Researcher: The target is TnsA, the endonuclease subunit of a heteromeric transposase from Undibacterium: MAGFESILEKEFLLLLDFDESVERFEVQEVTIPVPGVPKGYTPDVLIYYKPNPLTGEIPAPLLTEVKHTDDLERNREKYKTKFALADEYASEHGWEFRITTQVDIRTKRLQNIKFLREYRNIQPDENDRHQLISIATSYNSEFRLKDILQRLASNDDAQLHWLPVIWHAILKKDLIADWDQLIDYHTLLRLSPGA

The starting nanobody, numbered sequentially rather than by an antibody scheme, is: QVQLVESGGGLVQSGDSLRLSCTASGRTSNIYLRGWYRQAPGKRRELVADINIEDNTNYADSVKGRFTISRDNTKDTVYLQMNSLKPEDTAVYYCNAASYTATEDYWGKGTQVTVSS

In silico complex, binder last:
Amino acid sequence: MAGFESILEKEFLLLLDFDESVERFEVQEVTIPVPGVPKGYTPDVLIYYKPNPLTGEIPAPLLTEVKHTDDLERNREKYKTKFALADEYASEHGWEFRITTQVDIRTKRLQNIKFLREYRNIQPDENDRHQLISIATSYNSEFRLKDILQRLASNDDAQLHWLPVIWHAILKKDLIADWDQLIDYHTLLRLSPGA
Amino acid sequence: QVQLVESGGGLVQSGDSLRLSCTASGRTSNIYLRGWYRQAPGKRRELVADINIEDNTNYADSVKGRFTISRDNTKDTVYLQMNSLKPEDTAVYYCNAASYTATEDYWGKGTQVTVSS
Repeated sequence: MAGFESILEKEFLLLLDFDESVERFEVQEVTIPVPGVPKGYTPDVLIYYKPNPLTGEIPAPLLTEVKHTDDLERNREKYKTKFALADEYASEHGWEFRITTQVDIRTKRLQNIKFLREYRNIQPDENDRHQLISIATSYNSEFRLKDILQRLASNDDAQLHWLPVIWHAILKKDLIADWDQLIDYHTLLRLSPGA
Repeated sequence: QVQLVESGGGLVQSGDSLRLSCTASGRTSNIYLRGWYRQAPGKRRELVADINIEDNTNYADSVKGRFTISRDNTKDTVYLQMNSLKPEDTAVYYCNAASYTATEDYWGKGTQVTVSS
């Protein structure tokens, strides 16, 4: 079922596209020699990271293979040699090698990305953006999405206007949310220091 | 290249609780902590509790309801909370981990748990 592996891989690439720590990634960039296997082994993704903003250190690039957990369990013996060689190859290059599974990929974070991505390319009115930031500034700490929405919108039709503005602000990191929890009406938000 | 270090064992009285911890160190990126086994004198090593990659748990019948396994992947640590301990729980408890890049499991040196009546 090549299509199912392709879906999980595409979901992983979507996570990487939204990951601020990722400088860039390369798909199927590296082929590792494997004895008895003429084509060798090509892991799915090589990821390069930005400097850690607190320490300045750049994490080692990550060479990774995407697999479902049940495939790993069934085929552990089949995969052990190529994964061991990939681990060694990565180490020799100053990289890390890791298996990434649906447990790592199909998270609340991925659900949030799938929901919010349609708001990435909208262009909120600049006055609306300024008004949102102005009201957000009035909070000294965290506030709930519903609370700021109620201050922006006097009725249900106004809420429909303001929700896309808020969703876009979350995507642009003007408003900071915990993406490891589902983002909804009750989500705690705070204003980014750079906004 | 991976070391498993157990802690939390000791001598306790029947009915007491203990919490075992097992922390992995070294090249841990492709290992997963699988769970806990125990071996009493003169007996085979037996499964106590395991936890799979998806956090699904499995327990030996003799410990169900009394023991709870959990894992903290950010600390490369697996825990065994042992409540309502009985003298028959007396054993050396071993932590087990598996690897995607090797076929041999990793085992800790074990921690002694002794439950007096």

How does it sit?

Modeller: Every structure and binding outcome here is computed rather than measured. In CDR1, Arg27 forms a salt bridge with target Asp87, and Asn30 hydrogen-bonds to the backbone of target Phe97 and Ile99. In CDR2, Ile53 rests against target Thr69 and Val103, while Glu54 hydrogen-bonds to target Thr69 and Gln102. In CDR3, Tyr100 meets target Leu72, and Thr101 meets target Phe83 and Asp87. Target Arg76 pairs with binder Asp105 and the Ser99 backbone, but lies near the like-charged binder Arg34.

Researcher: After changing arginine 27 to tyrosine, serine 29 to isoleucine and tyrosine 100 to glutamine, is binding more or less avid? The originals touch target Asp87, strand residues 96–98 (faintly) and Leu72, respectively.

Modeller: Less avid, the prediction suggests, with no reliable pose. Losing a salt bridge and aromatic packing could both contribute.

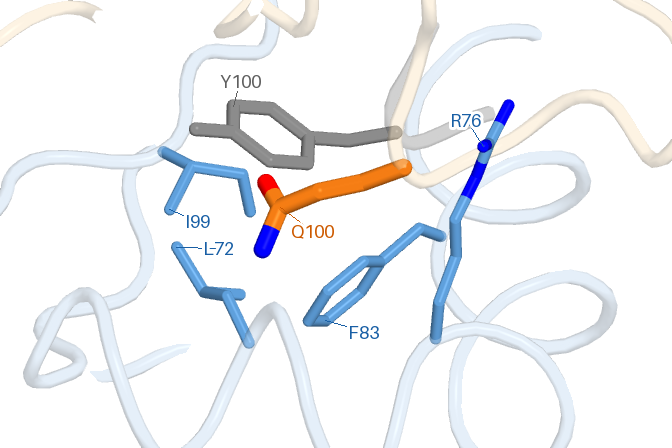
Tyrosine 100 to glutamine, overlaid on the earlier pose, with the old side chain gray, the new orange, and target Leu72, Arg76, Phe83 and Ile99 blue. The close-ups each come from a single predicted structure, whose polar contacts are dashed; the discussion ignores those that don't recur across predictions.

Researcher: Would threonine 101 to phenylalanine with threonine 103 to asparagine bind less well than the start? Thr101 contacts target Phe83 and Asp87; Thr103 grazes target Lys80.

Modeller: Yes, predicted binding is weaker and the placement uncertain. Phenylalanine may be too bulky there.

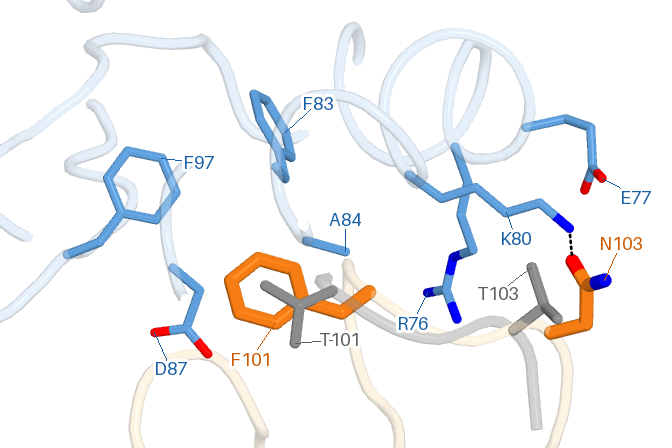
Threonine 101 to phenylalanine and threonine 103 to asparagine, with target Lys80, Phe83 and Asp87.

Researcher: Is combining serine 29 to tyrosine, serine 99 to aspartate and tyrosine 100 to isoleucine favourable? The originals meet the target's strand (lightly), Arg76 and Leu72.

Modeller: Unfavourable, as modelled. No dependable pose emerges to explain why, and the start remains the best design so far.

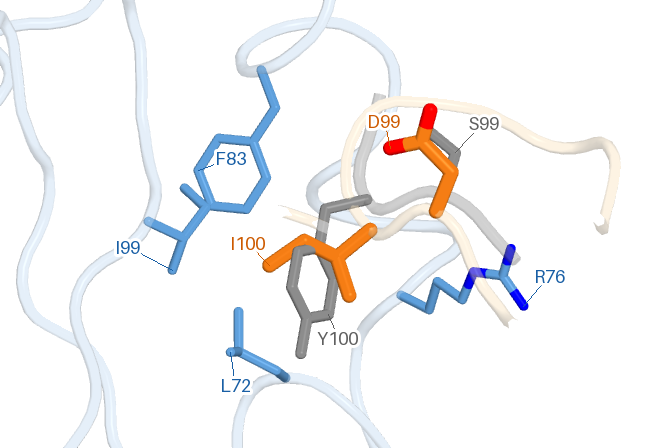
Tyrosine 100 to isoleucine and serine 99 to aspartate, with target Leu72 and Arg76.

Researcher: Suppose serine 99 to aspartate comes with alanine 102 to serine. Ser99 has its backbone bond to target Arg76; Ala102 has no steady contact.

Modeller: Binding is predicted to improve, so both carry forward. Asp99 keeps the backbone bond, and Ser102 brushes target Arg76 and Lys80. An acid and a hydroxyl plausibly suit this positive patch.

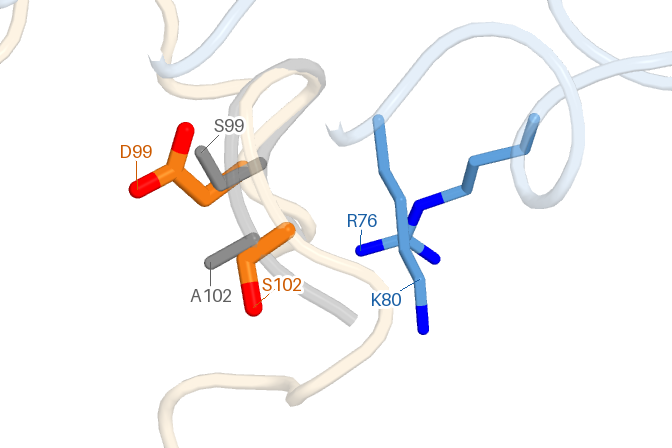
Serine 99 to aspartate and alanine 102 to serine, with target Arg76 and Lys80.

Researcher: After aspartate 99 to serine, threonine 101 to valine and threonine 103 to glutamate, is binding more or less avid? These positions touch target Arg76, Phe83 with Asp87, and Lys80.

Modeller: Far less avid, by prediction. Without a trustworthy pose, the contacts cannot say which replacement is responsible.

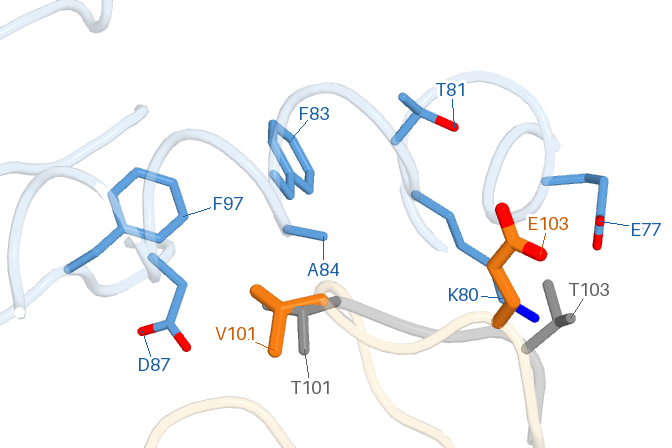
Threonine 101 to valine and threonine 103 to glutamate, with target Glu77, Lys80 and Phe83.

Researcher: Would aspartate 55 to glycine with threonine 103 to serine bind less well than the best design so far? Asp55 has no steady partner; Thr103 skims target Lys80.

Modeller: No, it is expected to bind better, and both are kept. Ser103 settles against target Lys80, while Gly55 makes no lasting contact. Binder Tyr100 gains packing against target Glu73, and binder Thr101 loses target Asp87. The smaller serine may let CDR3 seat differently, though glycine could contribute indirectly.

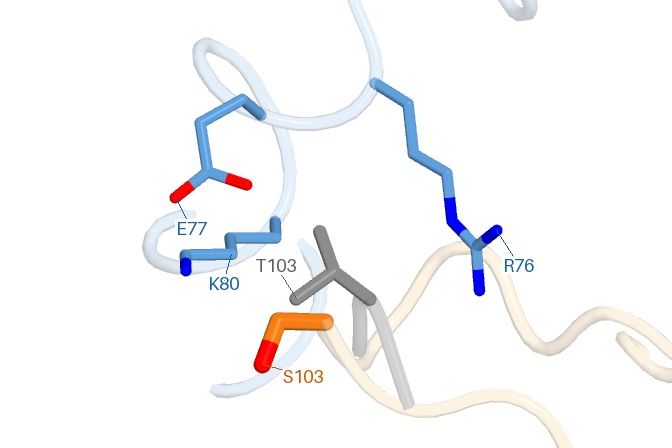
Threonine 103 to serine, with target Arg76, Glu77 and Lys80.

Researcher: Is arginine 27 to isoleucine with isoleucine 53 to threonine favourable or unfavourable? Arg27 pairs with target Asp87; Ile53 leans on target Thr69.

Modeller: Strongly unfavourable in the prediction, with no settled pose. Removing a charge pair and shrinking a nonpolar contact may loosen two loops together.

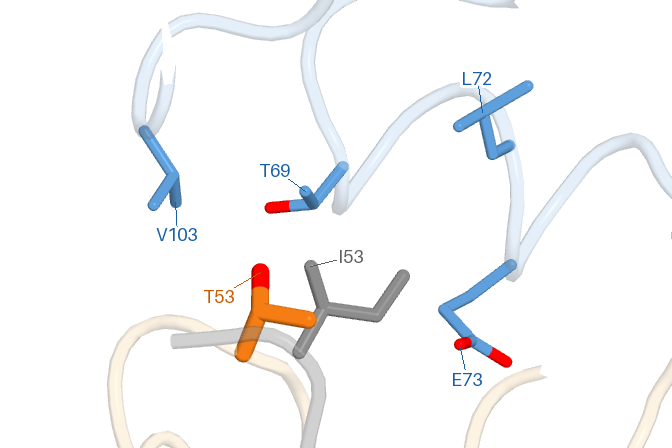
Isoleucine 53 to threonine, with target Thr69 and Val103.

Researcher: Suppose we introduce asparagine 30 to serine, threonine 101 to isoleucine and serine 103 to asparagine. The originals contact the target's strand backbone, Phe83 with Ala84, and Lys80.

Modeller: Computed binding weakens greatly, and the placement is unreliable. Serine may be too short to reproduce asparagine's hydrogen bonds, though the other replacements could matter too.

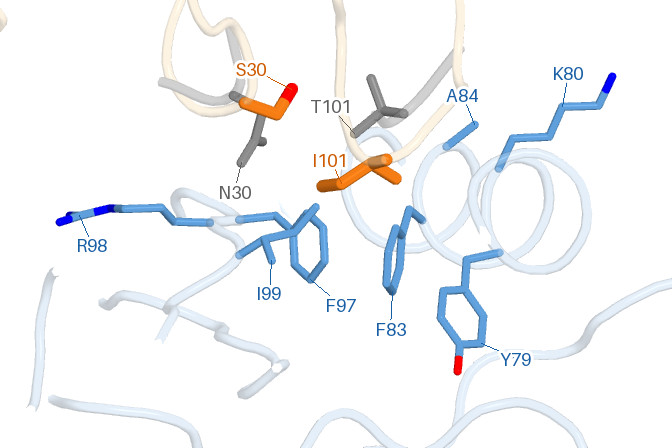
Threonine 101 to isoleucine and asparagine 30 to serine, overlaid on the earlier pose, with target Phe83, Phe97 and Ile99.

Researcher: After tyrosine 32 to leucine, tyrosine 100 to arginine and threonine 101 to methionine, is binding more or less avid? Tyr32 grazes target Ile99. Tyr100 lies against target Leu72, Glu73 and Arg76, hydrogen-bonding to the glutamate. Thr101 meets target Phe83 and Ala84.

Modeller: Much less avid, it seems from the prediction, which gives no clear pose. Arginine would sacrifice ring packing and could repel target Arg76.

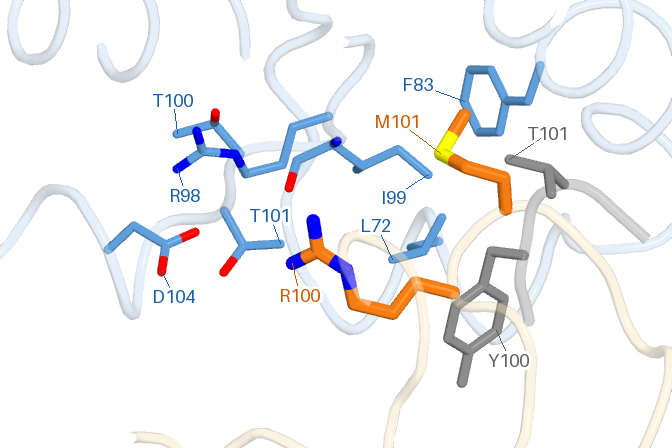
Tyrosine 100 to arginine and threonine 101 to methionine, overlaid on the earlier pose, with target Leu72, Phe83 and Ile99.

Researcher: Would isoleucine 53 to proline, aspartate 99 to threonine and glutamate 104 to glutamine bind less well? Ile53 touches target Thr69; Asp99 has a backbone bond to target Arg76, which Glu104 just reaches.

Modeller: Yes, less well, as modelled. Those contacts persist, but packing is lost between Glu54 and target Thr69, and between Tyr100 and target Glu73 and Arg76. Tyr100 gains target Ile99, and Tyr32 hydrogen-bonds to target Glu73. Removing two acids near target Arg76 may outweigh those gains.

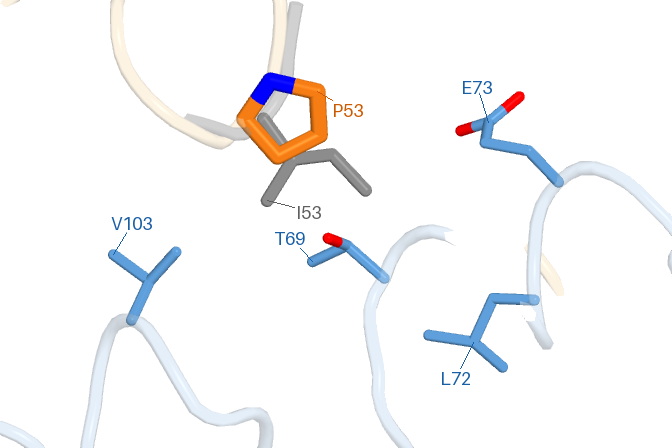
Isoleucine 53 to proline, with target Thr69 and Leu72.

Researcher: Is serine 102 to phenylalanine with serine 103 to asparagine favourable? Ser102 brushes target Arg76 and Lys80; Ser103 rests on that lysine.

Modeller: The prediction is very unfavourable, despite added contacts. Phe102 meets target Ala84 and Asp87, Thr101 regains target Asp87, and Asn103 hydrogen-bonds to target Arg76 and Glu77. Asp99 loses its backbone bond to target Arg76, so the larger side chains may displace the loop.

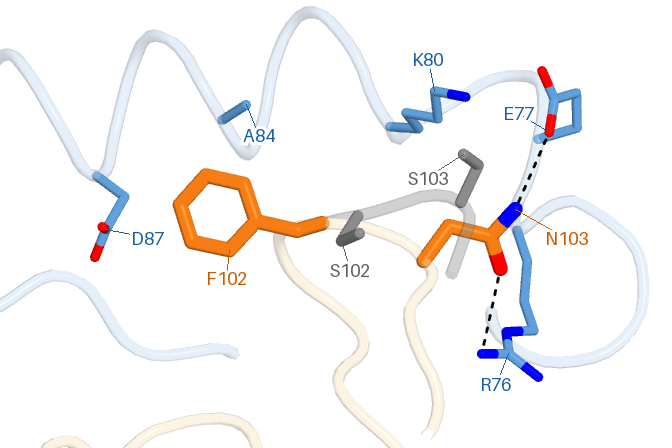
Serine 103 to asparagine and serine 102 to phenylalanine, with target Arg76, Glu77, Ala84 and Asp87.

Researcher: Suppose we introduce leucine 33 to arginine, aspartate 99 to serine and threonine 101 to valine. Leu33 has no steady contact, Asp99 bonds to target Arg76, and Thr101 touches target Phe83 and Ala84.

Modeller: Predicted binding improves, and all three carry forward. Val101 nestles against target Phe83, Asp87 and Phe97. Arg33 has no stable partner, and Ser99 only grazes target Arg76. Tyr32 now packs and hydrogen-bonds with that arginine, which is no longer close to binder Arg34. Arg27 gains a salt bridge to target Glu96, though contacts with target Gln102 and Glu73 are lost.

Valine plausibly suits the aromatic patch. Yet the same replacements at 99 and 101 fare badly in the variant containing Glu103, so context matters.

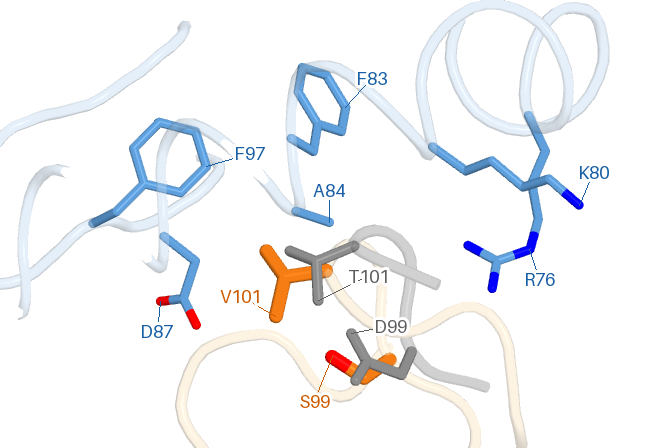
Threonine 101 to valine and aspartate 99 to serine, with target Arg76, Phe83 and Phe97.

Researcher: After asparagine 30 to aspartate and tyrosine 32 to glutamine, is binding more or less avid? Asn30 bonds to the target's strand backbone, and Tyr32 holds target Arg76.

Modeller: Far less avid, as computed, with no convincing pose. Aspartate lacks asparagine's side-chain hydrogen-bond donor, and glutamine lacks tyrosine's ring; either could matter.

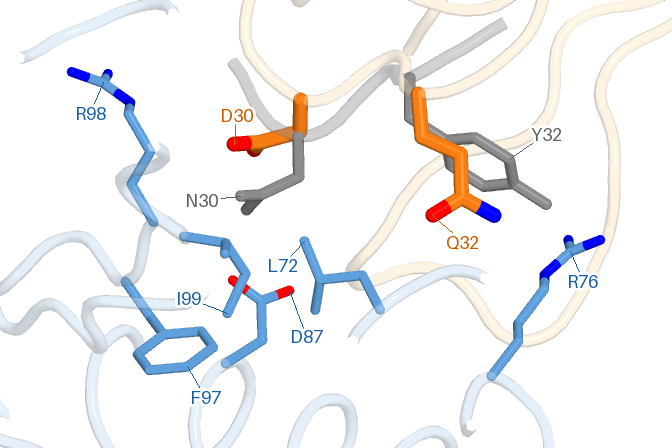
Asparagine 30 to aspartate and tyrosine 32 to glutamine, with target Arg76, Phe97 and Ile99.

Researcher: Would asparagine 30 to leucine, tyrosine 32 to leucine and serine 102 to alanine bind less well? The first two have those same partners; Ser102 skims target Arg76.

Modeller: Yes, much less well by prediction. Leu30 contacts target Asp87 instead of the strand, Leu32 touches target Arg76 without a hydrogen bond, and Val101 trades target Asp87 and Phe97 for Ala84. New bonds from Arg33, Ala102 and Ser103 to target Glu73, Arg76 and Lys80, respectively, apparently cannot compensate.

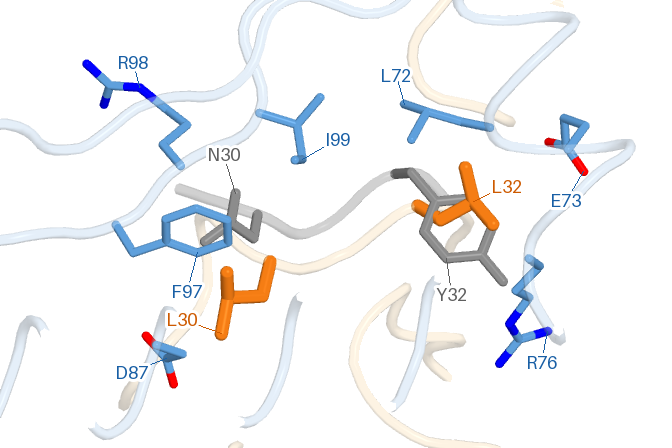
Asparagine 30 to leucine and tyrosine 32 to leucine, with target Arg76, Asp87 and Phe97.

Researcher: Is serine 29 to threonine with valine 101 to leucine favourable? Ser29 lies against target Arg98, and Val101 against target Phe83, Asp87 and Phe97.

Modeller: Unfavourable, the prediction says. Both keep their partners, and hydrogen bonds form to target Gln102 and Lys80, but Arg27 loses its bridge to target Glu96. The extra bulk may shift the fit.

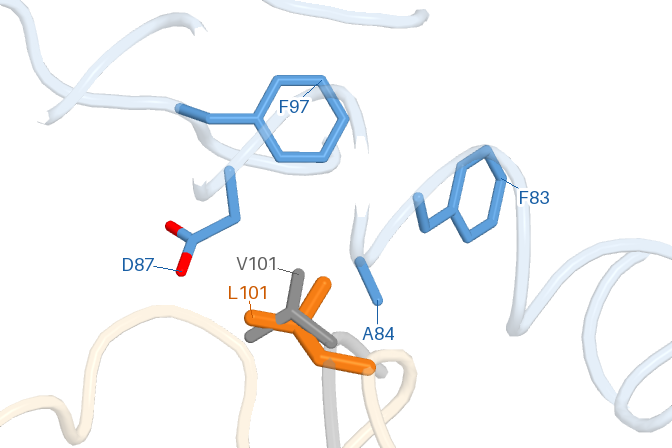
Valine 101 to leucine, with target Phe83, Asp87 and Phe97.

Researcher: Suppose serine 29 to proline comes with arginine 33 to leucine. Ser29 touches target Arg98; Arg33 has no steady contact.

Modeller: Binding is expected to weaken sharply, with no reliable placement. Proline may distort CDR1, or Arg33 may help indirectly; the contacts cannot tell us.

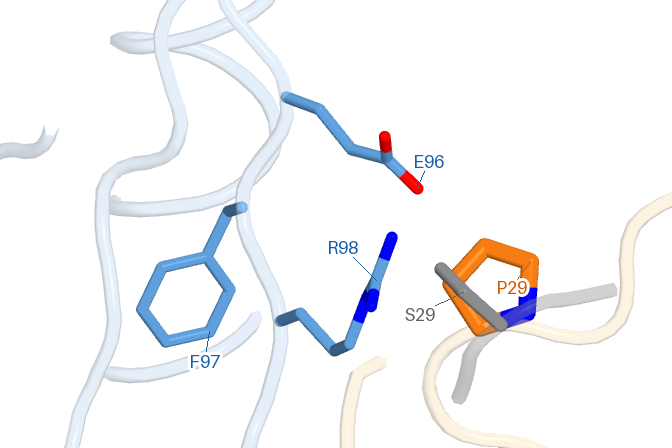
Serine 29 to proline, with target Glu96, Phe97 and Arg98.

Researcher: Which design is best overall?

Modeller: The one carrying Arg33, Gly55, Val101, Ser102 and Ser103, with Ser99 restored: QVQLVESGGGLVQSGDSLRLSCTASGRTSNIYRRGWYRQAPGKRRELVADINIEGNTNYADSVKGRFTISRDNTKDTVYLQMNSLKPEDTAVYYCNAASYVSSEDYWGKGTQVTVSS

Its predicted binding is far better than the start's, with moderate confidence in the interface.

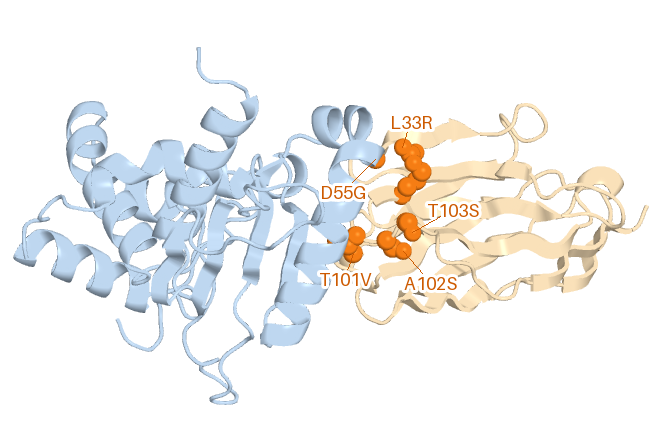
The whole final complex, target pale blue and binder pale orange, with side chains differing from the start as orange spheres.

Researcher: What does this target want from a binder?

Modeller: In CDR1, the predictions favor a positive Arg27 for target Asp87 and Glu96, a small Ser29 against target Arg98, an Asn30 amide for the target's strand backbone, and Tyr32's ring and hydroxyl for target Arg76. In CDR2, nonpolar Ile53 and hydrogen-bonding Glu54 hold target Thr69. In CDR3, they favor aromatic Tyr100 against target Leu72 and Ile99, compact Val101 against target Phe83 and Phe97, and small serines at 102 and 103.

They disfavor extra bulk at binder positions 101–103, larger residues or proline at 29, and losing Arg27, Asn30, Tyr32 or Tyr100. Every variant combines replacements, so each individual preference remains an inference.